The target is a bacterial glutaredoxin.

Target sequence: MKKITIYSTRICPYCVRAKNFFNKKNLEYTEIMIDRDPEQMREMMEKSGRQSVPQIFIGDYHVGGFDDLIEYDMDGKLEGLLG

Starting minibinder sequence: SNNNPKSSAGDFDFLEFKDKVRELLKTQSPEAIIEEFKRYVREQMGDDADDEIIEKFEEKMKEVIEELLAEQ

This is the structural model for those sequences.
């Protein structure tokens, strides 16, 4: 199974929704908090091209934010990404 | 719809958010800002909202406000 990574902050409703989604599916994830870590924020921006959270990665693949995650799941593509 | 807001839904820019809170603190109390933030969280969480989640967000927002006030 590929590693799930969520970039988030302390203050982020949709980050919590993404974590709830993974918890309901019994999928483990690593959360990277960027609100107190400028280097991690820079890494997120380089990898995603975005300054906002959440940013979700499965392995090296950039899924996007919460709406993108839900779209992948609804389209039946999430399992393929996880491997 | 004719607008394409998909990429903007749910996005949260923490740096911009802090700038907005800094500006609000010039004219509003921390308590007023927290109440507005709690309404925002309920709107964003939709069906996922419950009192425990709102209380956790309130605690984290108090931390953010304290940090911003300490910058003074």
């Amino acid at each position: 199974m590929k590693k799930i990574t969520i970039y988030s902050t302390r203050i982020c409703p949709y980050c919590v929704r993404a974590k709830n989604f993974f918890n309901k599916k019994n999928l483990e994830y690593t959360e990277i908090m960027i609100d107190r870590d400028p280097e991690q924020m820079r890494e997120m921006m380089e990898k995603s091209g975005r300054q906002s959270v959440p940013q979700i990665f499965i392995g090296d693949y950039h899924v996007g934010g919460f709406d993108d995650l839900i779209e992948y799941d609804m389209d039946g593509k999430l399992e393929g990404l996880l491997g | 719809s004719n607008n394409n807001p998909k990429s903007s839904a749910g996005d949260f820019d923490f740096l911009e958010f802090k700038d907005k809170v800094r500006e609000l603190l010039k004219t509003q109390s921390p308590e007023a800002i927290i109440e507005e933030f709690k309404r925002y969280v309920r709107e964003q969480m939709g069906d996922d909202a419950d009192d425990e989640i709102i209380e956790k967000f309130e605690e984290k927002m108090k931390e953010v406000i304290e940090e911003l006030l300490a910058e003074q």

Every structure and outcome here is a computed prediction, not a laboratory measurement.

## Design 1: Asp48Glu

Binder Asp48, in a loop, lies against target Arg17 and forms a salt bridge with it. The predicted effect of Asp48Glu is favorable for binding. Glutamate keeps both interactions and adds a hydrogen bond to target Asn20, probably because its extra methylene extends the reach of the same charge. This design becomes the running best.

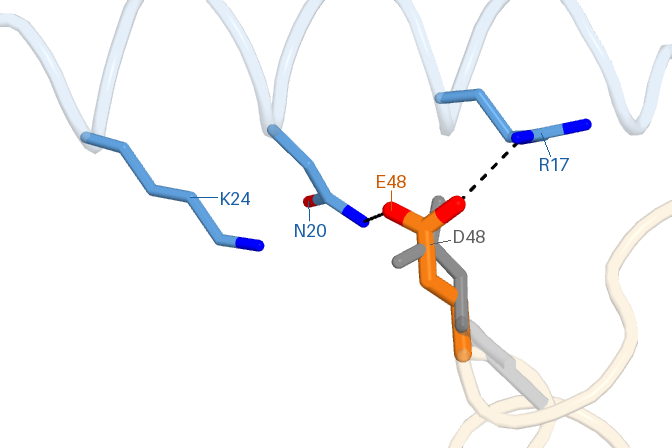
Asp48Glu, with the old side chain in gray, the new one in orange, and target Arg17, Asn20 and Lys24 in blue. Throughout, dashed lines are the polar contacts of just the one model drawn; a bond that most other predictions lack is treated as absent in the text.

## Design 2: Met61Tyr

Met61, in the binder's third helix, only grazes target Ile11. Under Met61Tyr, predicted binding is worse. Tyrosine rests against Ile11 and hydrogen-bonds to its backbone, so the contacts do not explain the loss. Met61 stays.

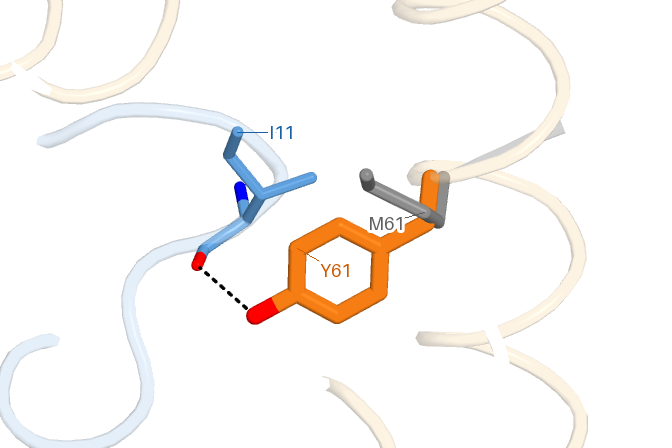
Met61Tyr beside target Ile11.

## Design 3: Tyr40Arg and Glu48Leu

Tyr40, in the binder's second helix, leans on target Pro13, while Glu48 engages target Arg17 and Asn20. With Tyr40Arg and Glu48Leu in place, predicted binding falls sharply. Arg40 finds no lasting partner, Leu48 touches Arg17 but makes neither polar interaction, and binder Met45 loses contact with Arg17. Losing either the ring or the acid could be responsible, and both substitutions are dropped.

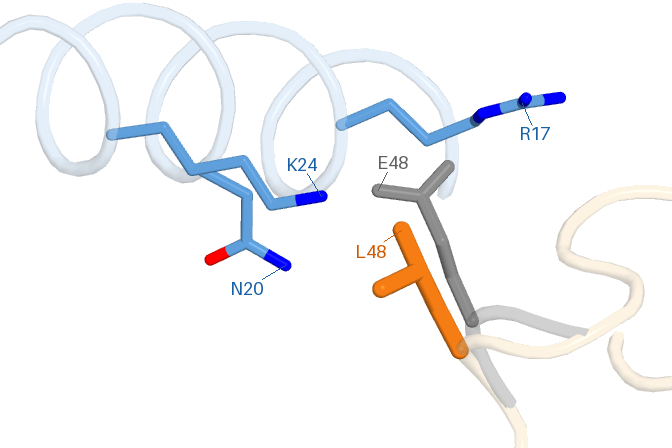
Glu48Leu near target Arg17, Asn20 and Lys24.

## Design 4: Lys6Asn

Binder Lys6, in a loop, touches target Asp67, Asp68 and Glu71, forming a salt bridge with the last. Lys6Asn probably makes no difference to modelled binding. Asparagine has no persistent contact with the target, which suggests that the lysine's interactions contribute little. The running best is unchanged.

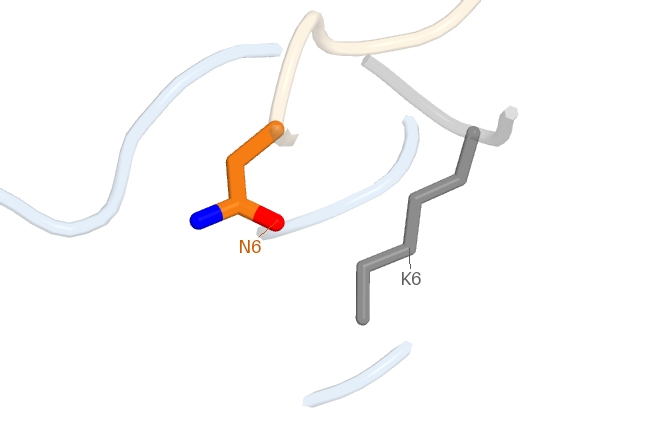
Lys6Asn, with the old binder overlaid on the new pose.

## Design 5: Phe14Arg

Phe14, in the binder's first helix, sits against target Thr9, Ile11 and Asp35. The Phe14Arg variant is predicted to be a weaker binder than the running best. Arginine only brushes target Gln51 and Ser52, and the binder shifts: its backbone hydrogen bond with target Val53 passes from Phe12 to Asp13. The ring probably helps seat the binder in a way that a flexible, charged chain cannot. Arginine is not kept.

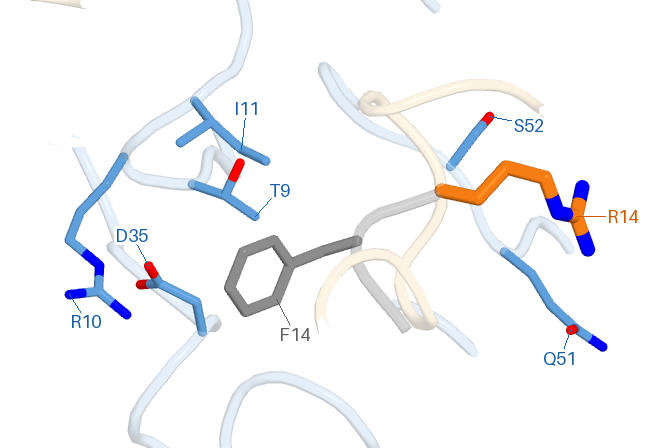
Phe14Arg with target Thr9, Arg10, Ile11, Asp35, Gln51 and Ser52.

## Design 6: Phe14Leu and Glu67Lys

Binder Phe14 changes again, now alongside third-helix Glu67, which forms salt bridges with target Arg10 and Arg36. The thing to know about Phe14Leu with Glu67Lys is that the pair weakens the predicted interaction. Leucine keeps the ring's three partners, but Lys67 puts positive charge near Arg10, and binder Glu63 loses its bridge to Arg36. Repulsion is a plausible cause, though neither substitution is tested alone. Both are dropped.

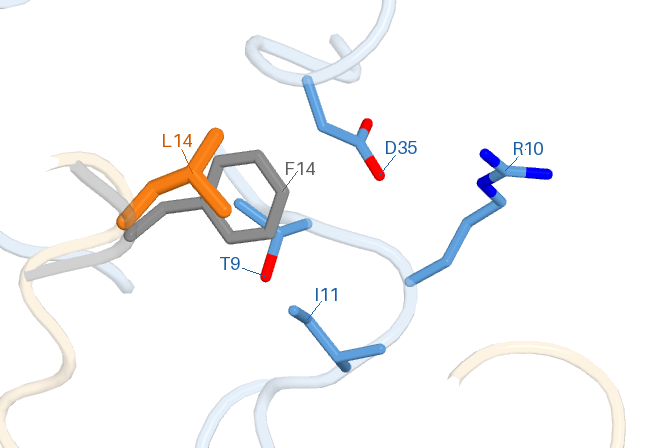
Phe14Leu with target Thr9, Arg10, Ile11 and Asp35.

## Design 7: Lys6Glu

This substitution reverses the charge of binder Lys6, next to target Asp67, Asp68 and Glu71. The computed effect of Lys6Glu is neutral for binding. Like asparagine, glutamate makes no lasting target contact, again suggesting that this salt bridge is dispensable. Lys6 stays.

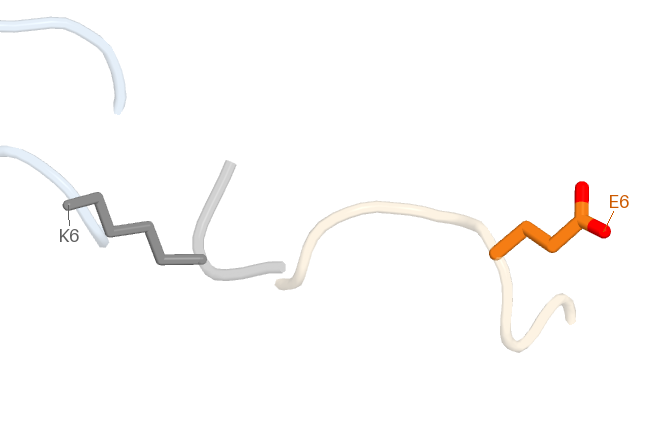
Lys6Glu, with the old binder overlaid on the new pose.

## Design 8: Lys60Gln

Lys60, in the binder's third helix, lies alongside target Arg10. Under Lys60Gln, predicted binding is essentially unaffected. Glutamine makes the same contact, so charge seems to matter little here. The running best keeps lysine.

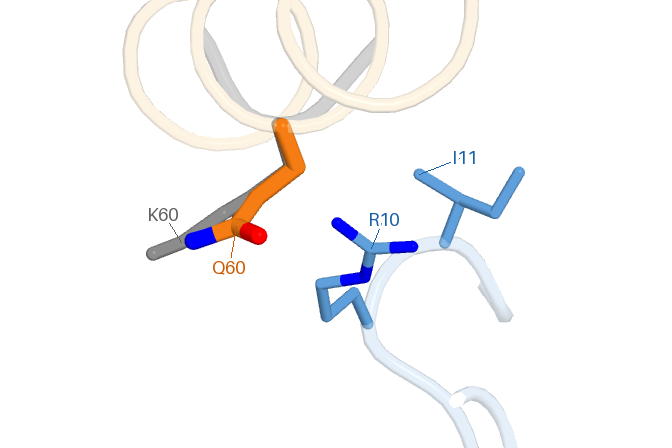
Lys60Gln near target Arg10 and Ile11.

## Design 9: Ser7Phe and Lys60His

Binder Ser7, in a loop, skims target Asp67 and Asp68, while Lys60 touches target Arg10. With Ser7Phe and Lys60His in place, predicted binding stays level. His60 still meets Arg10, and binder Phe12 gains contact with target Pro13. Phe7 does not settle on the target, so its ring probably adds nothing. The pair is not carried forward.

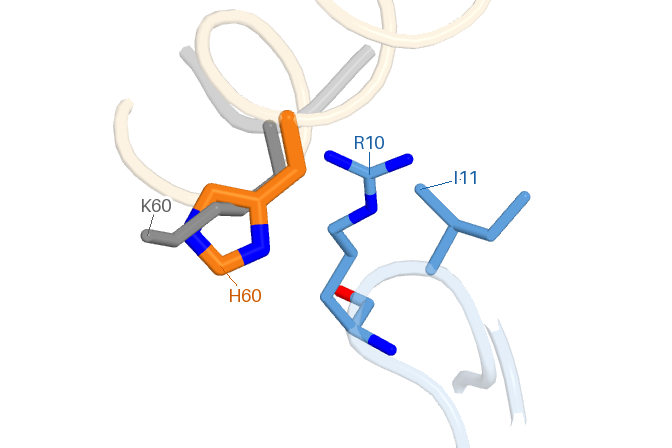
Lys60His near target Arg10 and Ile11.

## Design 10: Met45Phe

Met45, in the binder's second helix, fits against target Pro13, Val16 and Arg17. Met45Phe is expected to impair binding severely. Phenylalanine touches the same residues, but binder Glu48 loses its salt bridge to Arg17 and its hydrogen bond to target Asn20. The rigid ring may crowd a spot that flexible methionine fills without disturbing its neighbors. Met45 stays.

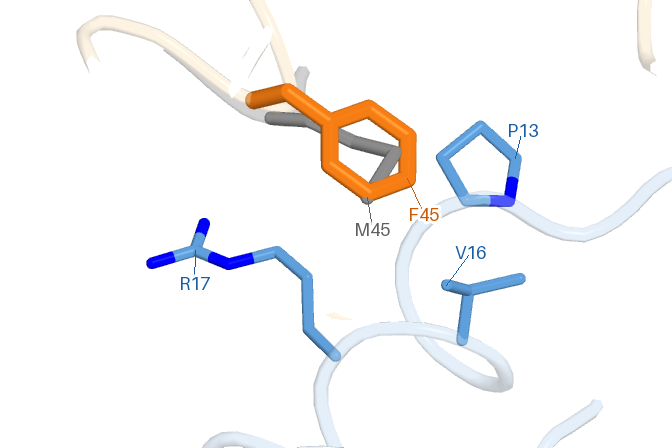
Met45Phe against target Pro13, Val16 and Arg17.

## Design 11: Leu15Val

Leu15, in the binder's first helix, touches target Met41. The Leu15Val variant is about the same as the running best in predicted binding. Valine still reaches Met41, so a smaller hydrophobic side chain appears sufficient. Leucine is retained.

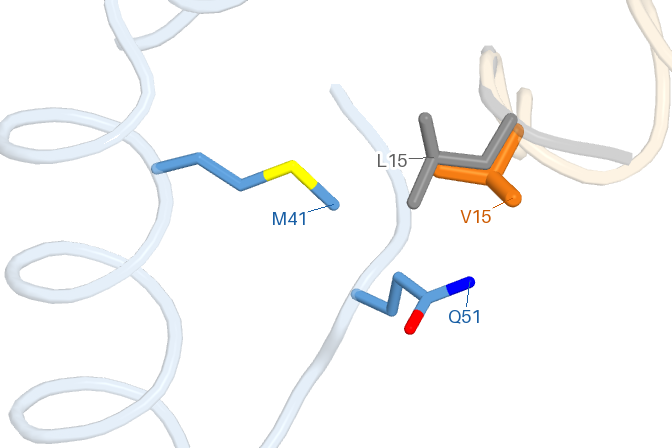
Leu15Val near target Met41 and Gln51.

## Design 12: Phe14Tyr and Lys60His

Binder Phe14 contacts target Thr9, Ile11 and Asp35, and binder Lys60 contacts target Arg10. Together, Phe14Tyr and Lys60His strengthen the predicted interaction with the target. Tyrosine keeps the ring's partners, adds target Met41 and hydrogen-bonds to Arg10. His60 stays against Arg10, and binder Ser8 now touches target Asp67. The new hydroxyl is a plausible explanation, since Lys60His was earlier part of a neutral pair, but Phe14Tyr is not tested alone. Both substitutions enter the running best.

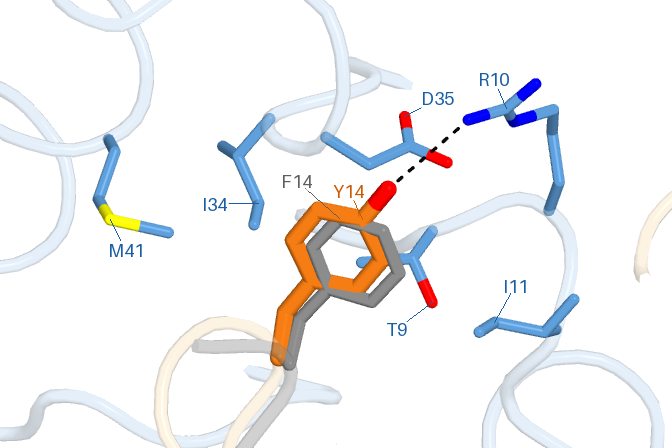
Phe14Tyr among target Thr9, Arg10, Ile11, Ile34, Asp35 and Met41.

## Design 13: Phe37Met

Phe37, in the binder's second helix, presses on target Ile11. The predicted effect of Phe37Met is strongly unfavorable for binding. Methionine still touches Ile11, as binder His60 and Met61 now do, but binder Tyr14 loses contact with target Ile11 and Met41. The phenyl ring may therefore organize the surrounding packing. Phe37 stays.

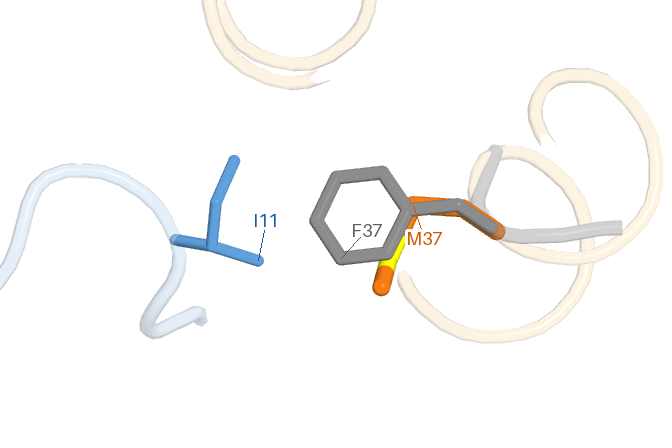
Phe37Met beside target Ile11.

## Design 14: Glu48Arg

Binder Glu48 pairs with target Arg17 and hydrogen-bonds to target Asn20. Under Glu48Arg, modelled binding is worse. Both interactions vanish, and the new positive charge sits near Arg17, where it is probably repelled. Glutamate is retained.

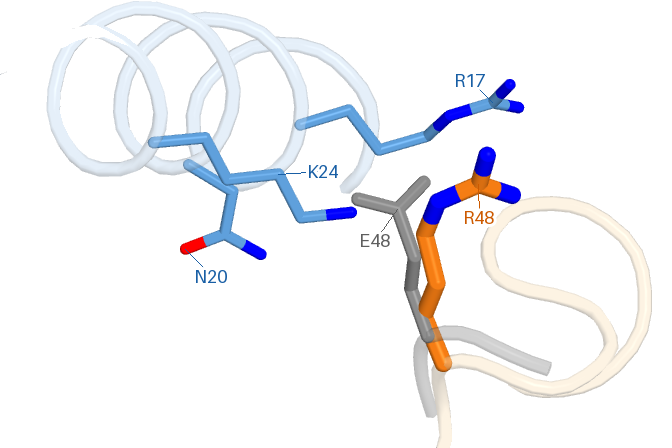
Glu48Arg near target Arg17, Asn20 and Lys24.

## Design 15: Val64Tyr

Val64, in the binder's third helix, rests on target Ile11. With Val64Tyr in place, predicted binding falls. The new ring also touches Ile11, but binder Tyr14 loses its hydrogen bond to target Arg10 and its contact with target Met41. The extra bulk likely disturbs the neighboring fit, and Val64 stays.

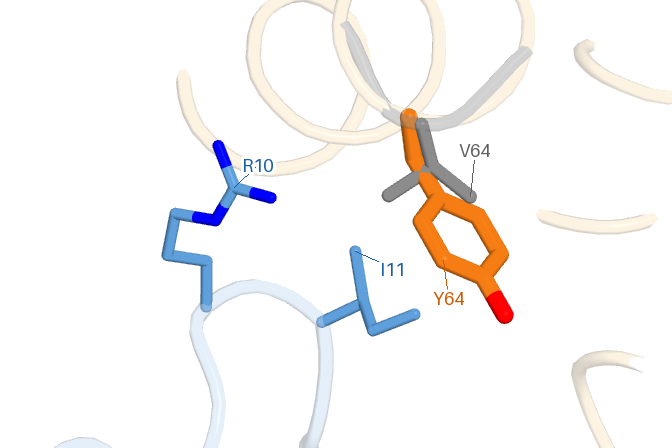
Val64Tyr near target Arg10 and Ile11.

## Design 16: Phe12Leu and Glu63Phe

Binder Phe12, in a loop, touches target Ile11, Cys12 and Val53, sharing a backbone hydrogen bond with Val53. Third-helix Glu63 forms salt bridges with target Arg10 and Arg36. Phe12Leu with Glu63Phe probably makes no difference to computed binding. Leucine loses Cys12 but keeps the rest, Phe63 has no stable partner, and binder Tyr14 loses its hydrogen bond to Arg10. The contacts do not explain why these losses are tolerated. Neither substitution is kept.

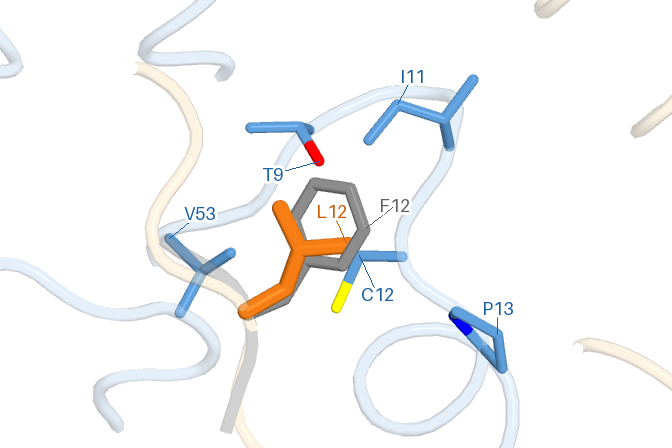
Phe12Leu with target Thr9, Ile11, Cys12, Pro13 and Val53.

## The overall best

The best predicted binder is design 12, which carries Phe14Tyr, Asp48Glu and Lys60His. It is expected to bind better than the starting design, and its interface is modelled with confidence.

Final sequence: SNNNPKSSAGDFDYLEFKDKVRELLKTQSPEAIIEEFKRYVREQMGDEADDEIIEKFEEHMKEVIEELLAEQ

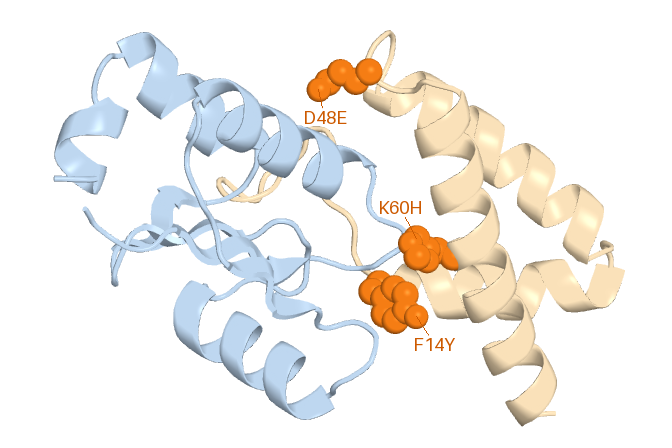
The final complex, with the target in pale blue, the binder in pale orange and the substituted side chains as orange spheres.

## What this target wants

The predictions favor a closely fitted hydrophobic surface around target Ile11 and Pro13. Binder Phe12, Tyr14, Phe17, Phe37, Phe57 and Val64 surround Ile11, while binder Tyr40, Gln44, Met45 and Phe57 cover Pro13. Aromatic rings fare best at positions 14 and 37, flexible methionine at 45 and 61, and compact valine at 64. Position 12 also supplies a backbone hydrogen bond to target Val53, with either phenylalanine or leucine.

Among polar contacts, they favor glutamate at binder position 48, long enough to reach both target Arg17 and Asn20. Less certainly, they favor a hydroxyl at 14 and an acid at 67, both facing target Arg10. Binder positions 6, 7, 15 and 60 tolerate the substitutions tried, as do 12 and 63 when changed together.

The predictions disfavor positive charge at binder positions 14 and 48, and possibly 67, along with losing the ring at 37 or adding one at 45, 61 or 64. A replacement can keep its own contacts and still cost its neighbors theirs, so it needs to fit the whole interface.